Point mutations in a nanobody designed against a Bacteroidota nucleotide-diphospho-sugar transferase

The target was a nucleotide-diphospho-sugar transferase from Bacteroidota, and the sequence used may represent one domain of the protein.

Target sequence: MVETTTINNTTTASAETIVMMVSIGNRVHLSNFTYPRLAAWAASHGYSCMLVKKKIITDDRAPHFNKLIAHRLAPGFKRYIIIDDDLMLKAGSPPLPDFDESKVGLCEDPVQSNTPAPHVKWTANTGFIAAYHHSLHLLEQAYQNGEYPYNCWDDSGKGIWGPHDQAALNNILFQKNLVHQLDSRWNYQLVVDYYTNRGKGWYKWTQSRFYRLGFYISLFLPFSKNKKLLKQSYGLHMTMGLYPKFFSLIFK

The binder was a nanobody (VHH) of 121 residues.

Starting sequence: EVQLVESGGGLVQAGGSLRLSCAASGFTGPITLADWYRQAPGKQRVVVASIFIYGTIDYSNSVKGRFTISRDNAKNTVYLQMNSLKPEDTAVYYCAAVSVTRGDGEYEEYWGQGTQVTVSS

In silico complex, binder last:
């Protein structure tokens, strides 16, 4: 009988960065396309990489909150990158630049017509979270605080801002001025950006086949702004039920 | 040959206490998460307490303040101290553990066979 337990193994192990994709439940239709790319990117930079499939929250809160405590599964790293399973990363992307280790790095959602809360100066999207050992307490505090009453809706009653983990983390980070704005290329919000750039709300995606058709056509036009931004991006956040098989072919 | 063996279950009157043990053996890597689950008759198995490798602990709302999870790394054993027991705590209690090899991206979840806890009114 071999017992291998130990928190006495050094928690100061020299590993620098771990990348964790959170994919709770049976979501292989996404993770089969996104995780291999993430693992290849991580390997190319000497990062550790983990696919988190186990629900680790112990109450009935929204499953999105698993992202805020996923780091507990892999203690002892200097830096943590926590990614949604619908974020497709280019394997050839550069290493993530370092930043102020007291802060949490997030990418901005495209600007909308309202704000989710008075103190939230720009809405940070939690599809890509970068944190350091020294800033993990901010993720933990957002988790302990739970749901924050964040204005997720525009004046027409359409959801435009993410609730749950995103609301909880935005609240804490902006309140404490501990958000670091990452280059949006790491978490490109293609659908939202497409409609925002045309003076429309993202909800047009759900209302009109012409808007959906126009969106897909724009990906094939040589001068489209969104095609250019997609080409320049490192990470594509496939919100709105974008098809991972299709994007795995064009987002290289 | 990974094994998790629960013990300490039994019959207890309401208001009483029990201490469950989960002895772990055969793991080749560190246990990074250990859980206690319970399954009441006709219900789904639900987590009641979790302890992570460096001591972070979470409880379900239904047991918070009454149950205490702990681990003894020298004995490779996880405990659940259950105080102020209620008839609704009656269930089969399962120990579960996750072992994660650092940097390989793979982990395995293991389960014990369960131990019955019955709280009489």
């Amino acid at each position: 009988m071999v017992e291998t337990t130990t928190i006495n193994n050094t928690t100061t192990a020299s590993a620098e960065t771990i990348v964790m994709m959170v994919s709770i439940g049976n979501r292989v239709h996404l993770s089969n396309f996104t995780y291999p790319r993430l693992a290849a990117w991580a390997a190319s930079h000497g990062y550790s990489c983990m696919l988190v499939k186990k629900k680790i929250i112990t109450d009935d809160r929204a499953p999105h909150f698993n992202k805020l405590i996923a780091h507990r599964l892999a203690p002892g790293f200097k830096r943590y990158i926590i990614i949604d399973d619908d974020l497709m990363l280019k394997a050839g992307s550069p290493p993530l630049p370092d930043f102020d280790e007291s802060k949490v790095g997030l990418c901005e959602d495209p600007v909308q017509s309202n704000t989710p809360a008075p103190h939230v100066k720009w809405t940070a999207n939690t599809g890509f979270i970068a944190a350091y050992h020294h800033s993990l307490h901010l993720l933990e505090q957002a988790y302990q605080n739970g749901e924050y009453p964040y204005n997720c809706w525009d004046d027409s009653g359409k959801g435009i801002w993410g609730p749950h983990d995103q609301a909880a983390l935005n609240n804490i980070l902006f309140q404490k001025n501990l958000v670091h704005q990452l280059d949006s290329r790491w978490n490109y919000q293609l659908v939202v950006d497409y409609y925002t750039n045309r003076g429309k709300g993202w909800y047009k995606w759900t209302q009109s086949r012409f808007y959906r058709l126009g969106f897909y056509i724009s990906l094939f036009l040589p001068f489209s702004k969104n095609k250019k931004l997609l080409k320049q991006s490192y990470g594509l956040h496939m919100t709105m039920g974008l098809y991972p098989k299709f994007f795995s072919l064009i987002f290289k | 040959e990974v094994q998790l063996v629960e013990s300490g279950g039994g019959l207890v009157q309401a208001g009483g206490s029990l201490r469950l043990s989960c002895a772990a053996s055969g793991f080749t890597g560190p246990i990074t998460l250990a859980d206690w689950y319970r399954q009441a008759p006709g219900k789904q198995r639900v987590v009641v307490a979790s302890i992570f490798i460096y001591g972070t602990i979470d409880y379900s709302n239904s047991v918070k303040g009454r149950f205490t999870i702990s681990r003894d790394n020298a004995k490779n054993t996880v405990y659940l101290q259950m105080n102020s027991l209620k008839p609704e705590d009656t269930a089969v209690y399962y120990c579960a553990a996750v072992s994660v090899t650092r940097g390989d991206g793979e982990y395995e979840e293991y389960w014990g066979q369960g131990t019955q806890v019955t709280v009489s009114s």

The site on the target comprised a strand from Cys49 to Val52, the following loop from Lys53 to Thr58, and a helix bearing Arg72 and Leu73, with Pro75 just beyond it. It thus offered both nonpolar side chains and several positive charges. Residues are numbered sequentially along each chain, not by an antibody scheme.

Each candidate carried one mutation and was compared with the incumbent, the best design up to that point. All structures and changes in binding were computed, and none was checked by experiment.

The first candidate, T32A in CDR1, scored below the starting design. Binder Thr32 had only grazed target Arg72 and Leu73, and the alanine variant could not be placed on the target with confidence. Alanine lacks threonine's hydroxyl and one of its carbons, which may have mattered for fit or loop shape, but such light contacts did not establish a cause.

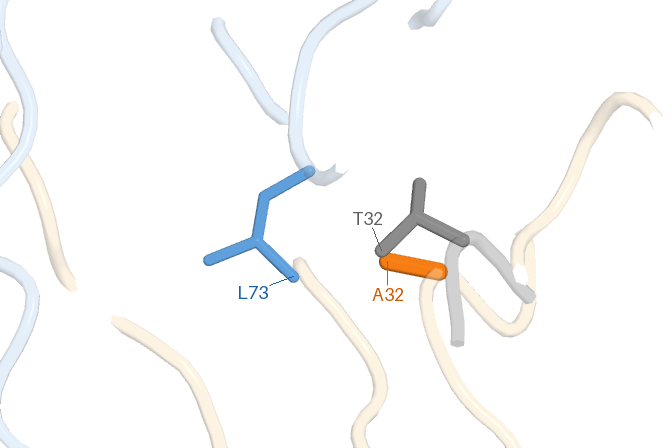
T32A beside target Leu73, with the old side chain in gray, the new one in orange and the target in blue. The close-ups each come from a single predicted structure, whose polar contacts are dashed; a bond that most other predictions lack is treated as absent in the text.

D58T in CDR2 weakened predicted binding. Binder Asp58 had rested against target Thr58 and formed a salt bridge with target Arg72, whereas the mutant gave no reliable model of the complex. An uncharged threonine cannot form that bridge, so loss of the charge pair was a likely cause. The starting design remained the incumbent.

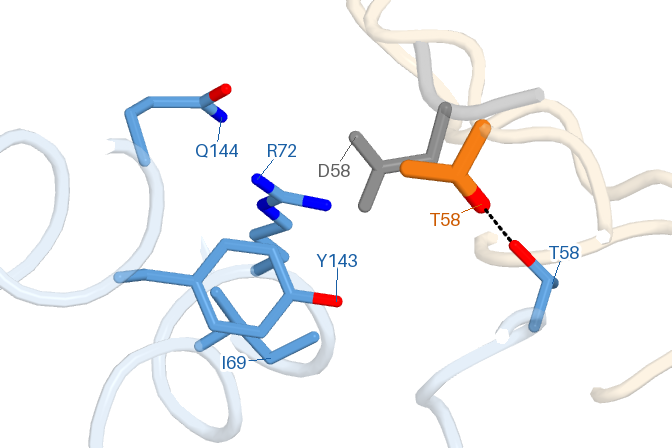
D58T with target Thr58, Ile69, Arg72 and Tyr143.

Y107T in CDR3 produced a predicted gain and was carried forward. Binder Tyr107 had lain against target Lys54 and hydrogen-bonded to the backbone of Lys53 and Lys54. With threonine the nanobody shifted: Thr107 kept a bond to the Lys53 backbone, contacted target Met50 and made a main-chain hydrogen bond with target Leu51. The neighbouring binder Glu106 gained a contact with Leu51 and a salt bridge with Lys53. The smaller, β-branched residue, which suits extended backbones, may have let CDR3 lie closer along the target strand.

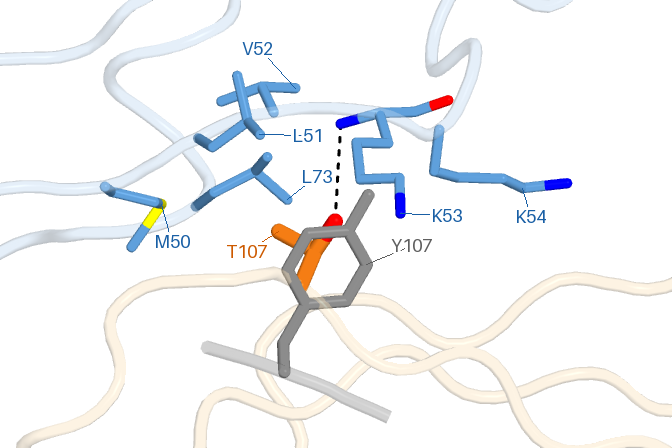
Y107T with target residues Met50 to Lys54 and Leu73.

The predicted effect of D104T, also in CDR3, was strongly positive, and this candidate became the incumbent. Binder Asp104 had scarcely reached target Tyr35, whereas Thr104 formed a hydrogen bond to it through the binder backbone. The nanobody moved again, bringing its Thr107 against target Val52 and losing a bond from the backbone of its Tyr59 to target Thr58. Because the new bond did not use the threonine side chain, the benefit may have come from a better seating of the loop as a whole.

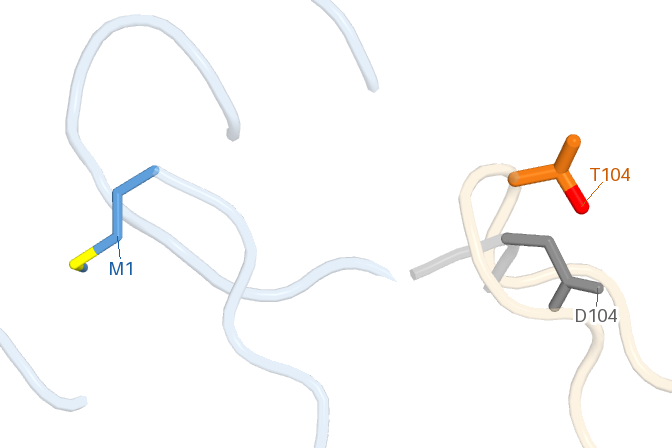
D104T with target Met1.

With D58F, predicted binding was much weaker. In place of the aspartate's salt bridge with target Arg72 and its contact with target Thr58, the phenylalanine merely brushed Thr58. The binder was displaced, and its Thr56 also lost contact with Arg72. Both a small polar residue and a large aromatic one had now fared worse than aspartate, suggesting that this position needed a negative charge opposite the arginine.

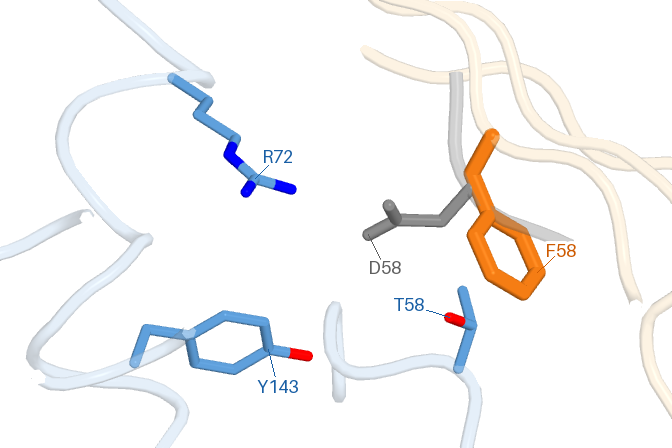
D58F with target Thr58, Arg72 and Tyr143.

R102K in CDR3 left predicted binding essentially unchanged, and the incumbent was retained. In the starting design, binder Arg102 had touched target Phe77 and bonded to the backbone of target Gly76, but in the incumbent it had no persistent partner. Lysine found none either. The contact between binder Thr107 and target Val52 disappeared without an evident cost.

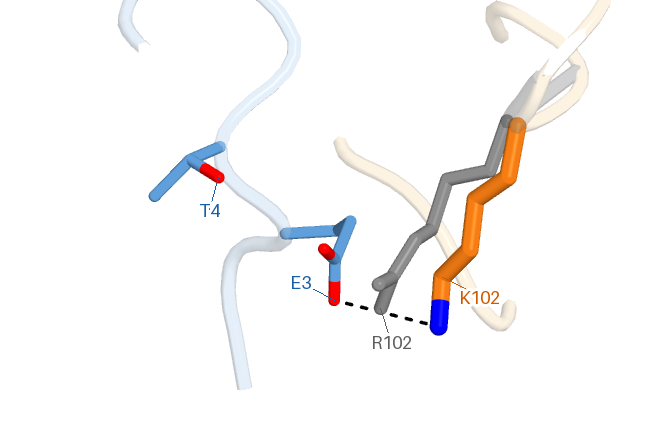
R102K with target Glu3 and Thr4.

By the model, D35Y in CDR1 made the nanobody less likely to bind. Binder Asp35 had formed a salt bridge with target Lys54 at the start, but no longer made a stable contact in the incumbent. Tyrosine made only marginal contact with target Lys55, while the pose changed and binder Glu106 came against target Lys53. No lost contact explained the result. The ring may have been hard to accommodate, or a negative charge near the target lysines may have helped at a distance.

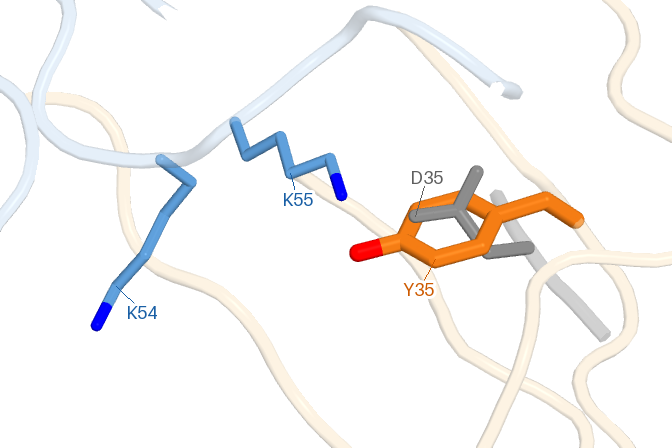
D35Y with target Lys54 and Lys55.

F52L in CDR2 caused a large predicted loss. In the incumbent, binder Phe52 lay against target Ile56, Arg72 and Leu73, spanning the loop and the helix of the site. No dependable pose was obtained with leucine. Since leucine is also hydrophobic, the size and flat face of the aromatic ring were probably what suited this position.

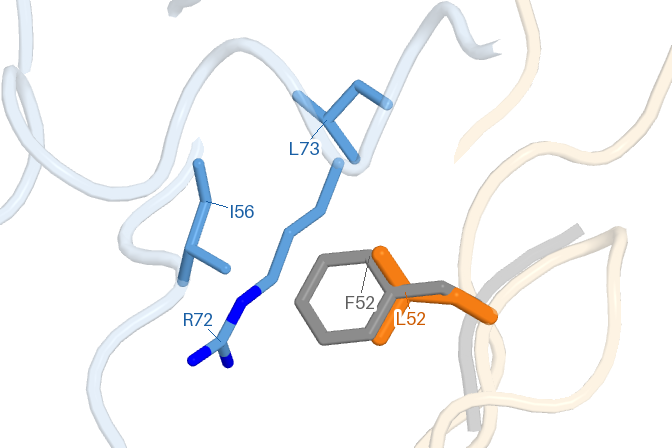
F52L with target Ile56, Arg72 and Leu73.

The R102H candidate scored about level with the incumbent and was not adopted. Neither arginine nor histidine held a lasting contact with the target, consistent with a side chain that now lay outside the working interface.

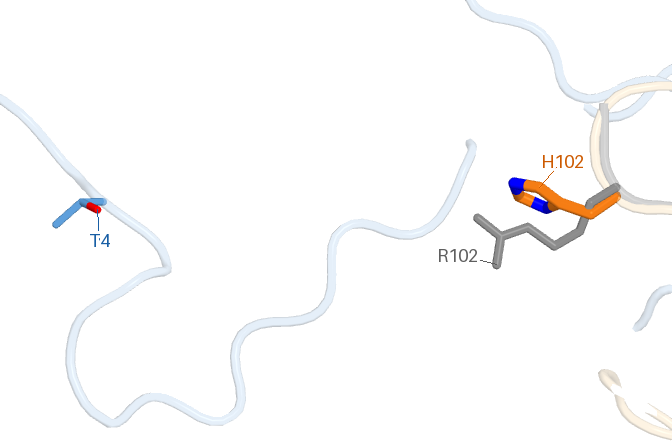
R102H with target Thr4.

L33Y in CDR1 scored far below the incumbent. Binder Leu33 had made nonpolar contacts with target Ile56 and Leu73, two residues also touched by binder Phe52. The placement of the tyrosine variant was uncertain. A longer side chain ending in a hydroxyl may have crowded this hydrophobic cluster, so the value of a ring at position 52 did not extend to position 33.

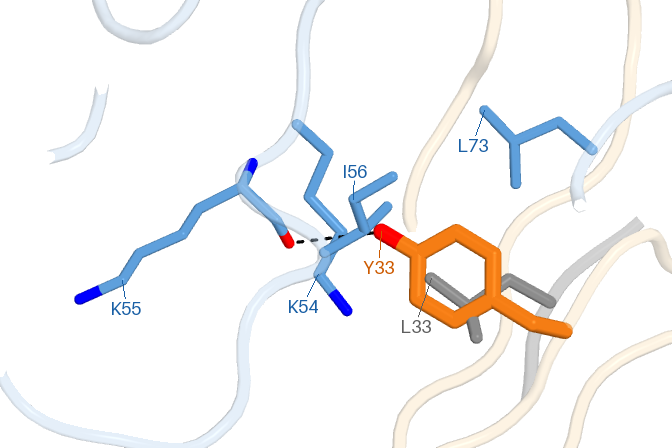
L33Y with target Lys54, Lys55, Ile56 and Leu73.

For E109W in CDR3, the predicted effect was strongly negative. Binder Glu109 had both lain against target Lys54 and formed a salt bridge with it. Tryptophan preserved the contact but not the bridge, and as the nanobody shifted, its Thr107 parted from target Val52. A large aromatic surface was apparently no substitute for the acid, although the effects of lost charge and added bulk could not be separated.

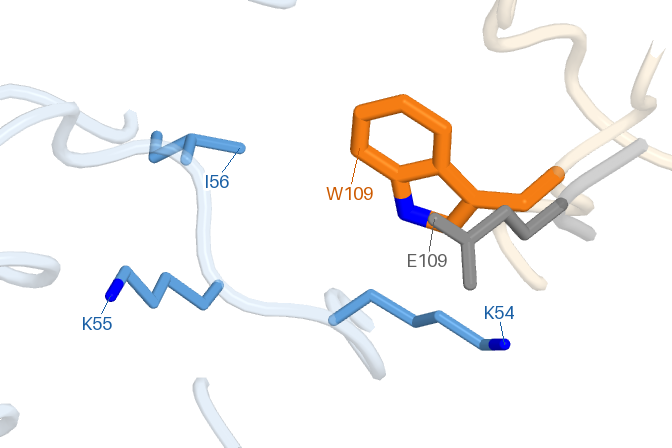
E109W with target Lys54, Lys55 and Ile56.

R102T made no appreciable difference to predicted binding, and arginine was kept. Threonine, like the arginine it replaced, did not consistently engage the target. Together with the lysine and histidine variants, this indicated that neither length nor positive charge mattered much at binder position 102 in this pose.

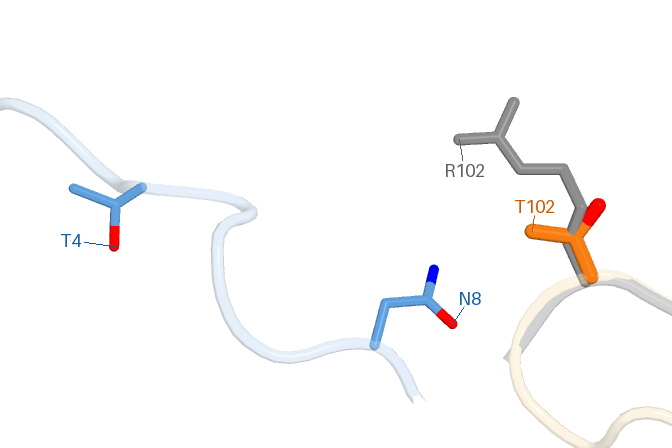
R102T with target Thr4 and Asn8.

Predicted binding was stronger with T32L in CDR1, which became the incumbent. Binder Thr32 had by then settled against target Leu73, whereas leucine reached target Met50 in an adjusted pose. Two other contacts were lost, between binder Leu33 and target Leu73 and between binder Val100 and target Met50. Given the earlier loss with alanine, albeit in a different background, a larger nonpolar side chain appeared to suit this position, perhaps because it covered the hydrophobic surface more effectively.

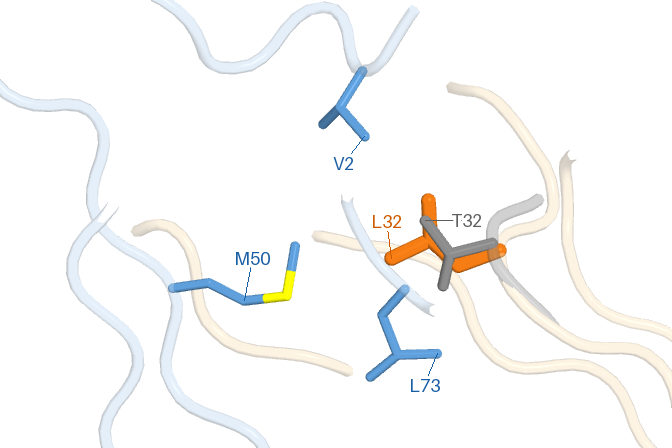
T32L with target Val2, Met50 and Leu73.

Y54S in CDR2 scored above the incumbent and replaced it. Binder Tyr54 had contacted only target Pro75. Serine kept that contact, added one with target Arg72, and hydrogen-bonded to the Arg72 backbone through both its main chain and its side chain. Binder Leu32 and Ile53 also gained contacts with target Leu73. The short side chain probably allowed CDR2 to approach the end of the helix while placing a hydroxyl within reach of the backbone.

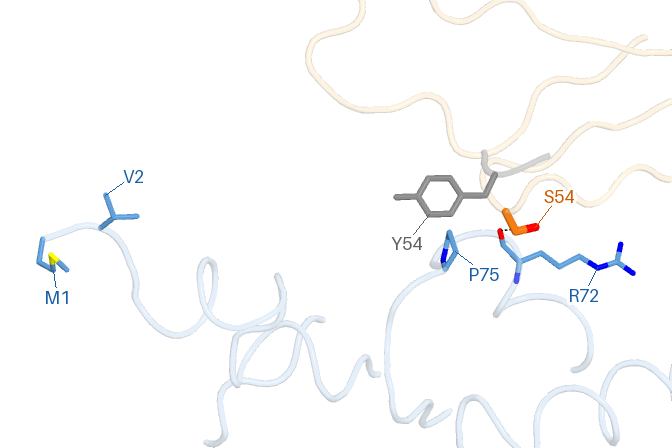
Y54S with target Arg72 and Pro75, together with Met1 and Val2.

T107Q in CDR3 resulted in a predicted loss. Binder Thr107 had contacted target Met50 and Val52, paired its main chain with that of Leu51, and bonded through its hydroxyl to the backbone of Leu51 and Lys53. Glutamine touched Leu51 and Val52 and bonded to the backbone of Lys53 and Lys54, but made neither hydrogen bond to Leu51. Elsewhere, binder Val100 regained target Met50 and binder Leu32 lost target Leu73. The glutamine bonds resembled those of the original tyrosine, suggesting that longer side chains reached toward the loop at the expense of close pairing with the strand.

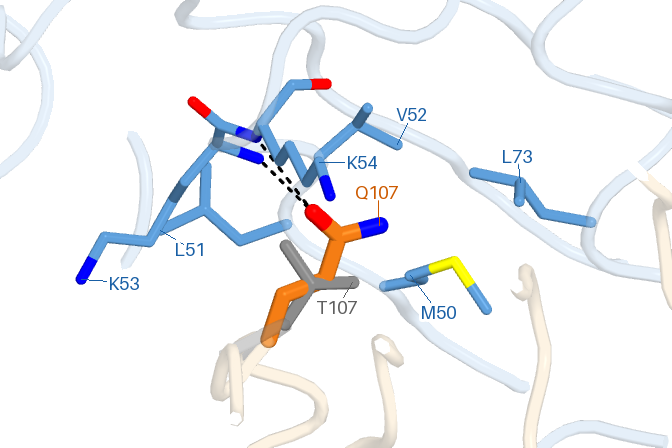
T107Q with target residues Met50 to Lys54 and Leu73.

The best design overall was the Y54S candidate, which combined T32L, Y54S, D104T and Y107T. Its predicted binding was much stronger than that of the starting design, and its interface was modelled with confidence.

Final sequence: EVQLVESGGGLVQAGGSLRLSCAASGFTGPILLADWYRQAPGKQRVVVASIFISGTIDYSNSVKGRFTISRDNAKNTVYLQMNSLKPEDTAVYYCAAVSVTRGTGETEEYWGQGTQVTVSS

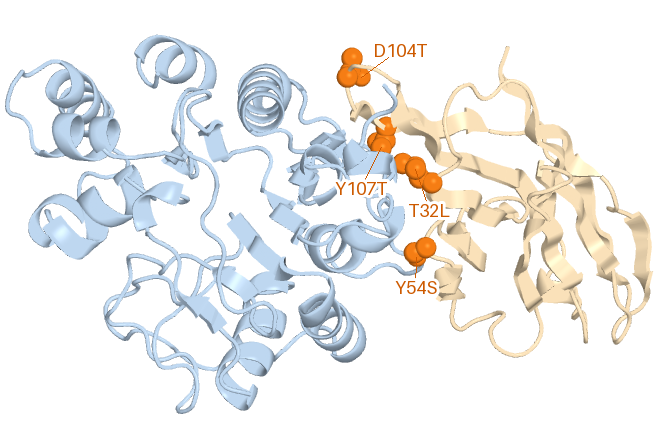
The final complex, with the target in pale blue, the binder in pale orange and the side chains that differ from the start as orange spheres.

The predictions favored a binder that covered the target's nonpolar Met50, Ile56 and Leu73 with well-fitting hydrophobic side chains: leucines at binder positions 32 and 33 and phenylalanine at 52. They favored small hydroxyl-bearing residues where the binder met the target backbone, with Ser54 at target Arg72 and Thr107 along the strand around target Leu51, and they preferred threonine to aspartate at binder position 104. Acidic residues were favored opposite the target's basic side chains, notably binder Asp58 at Arg72 and binder Glu109 at Lys54, although the latter pair touched without a salt bridge in the final model. Binder Glu106 paired with target Lys53 but was not varied, and binder position 102 tolerated every replacement tried. The changes to avoid, by the model, were shrinking binder residue 32 or 52, placing tyrosine at 33 or 35, using long side chains at 54 or 107, and giving up the acid at 58 or 109.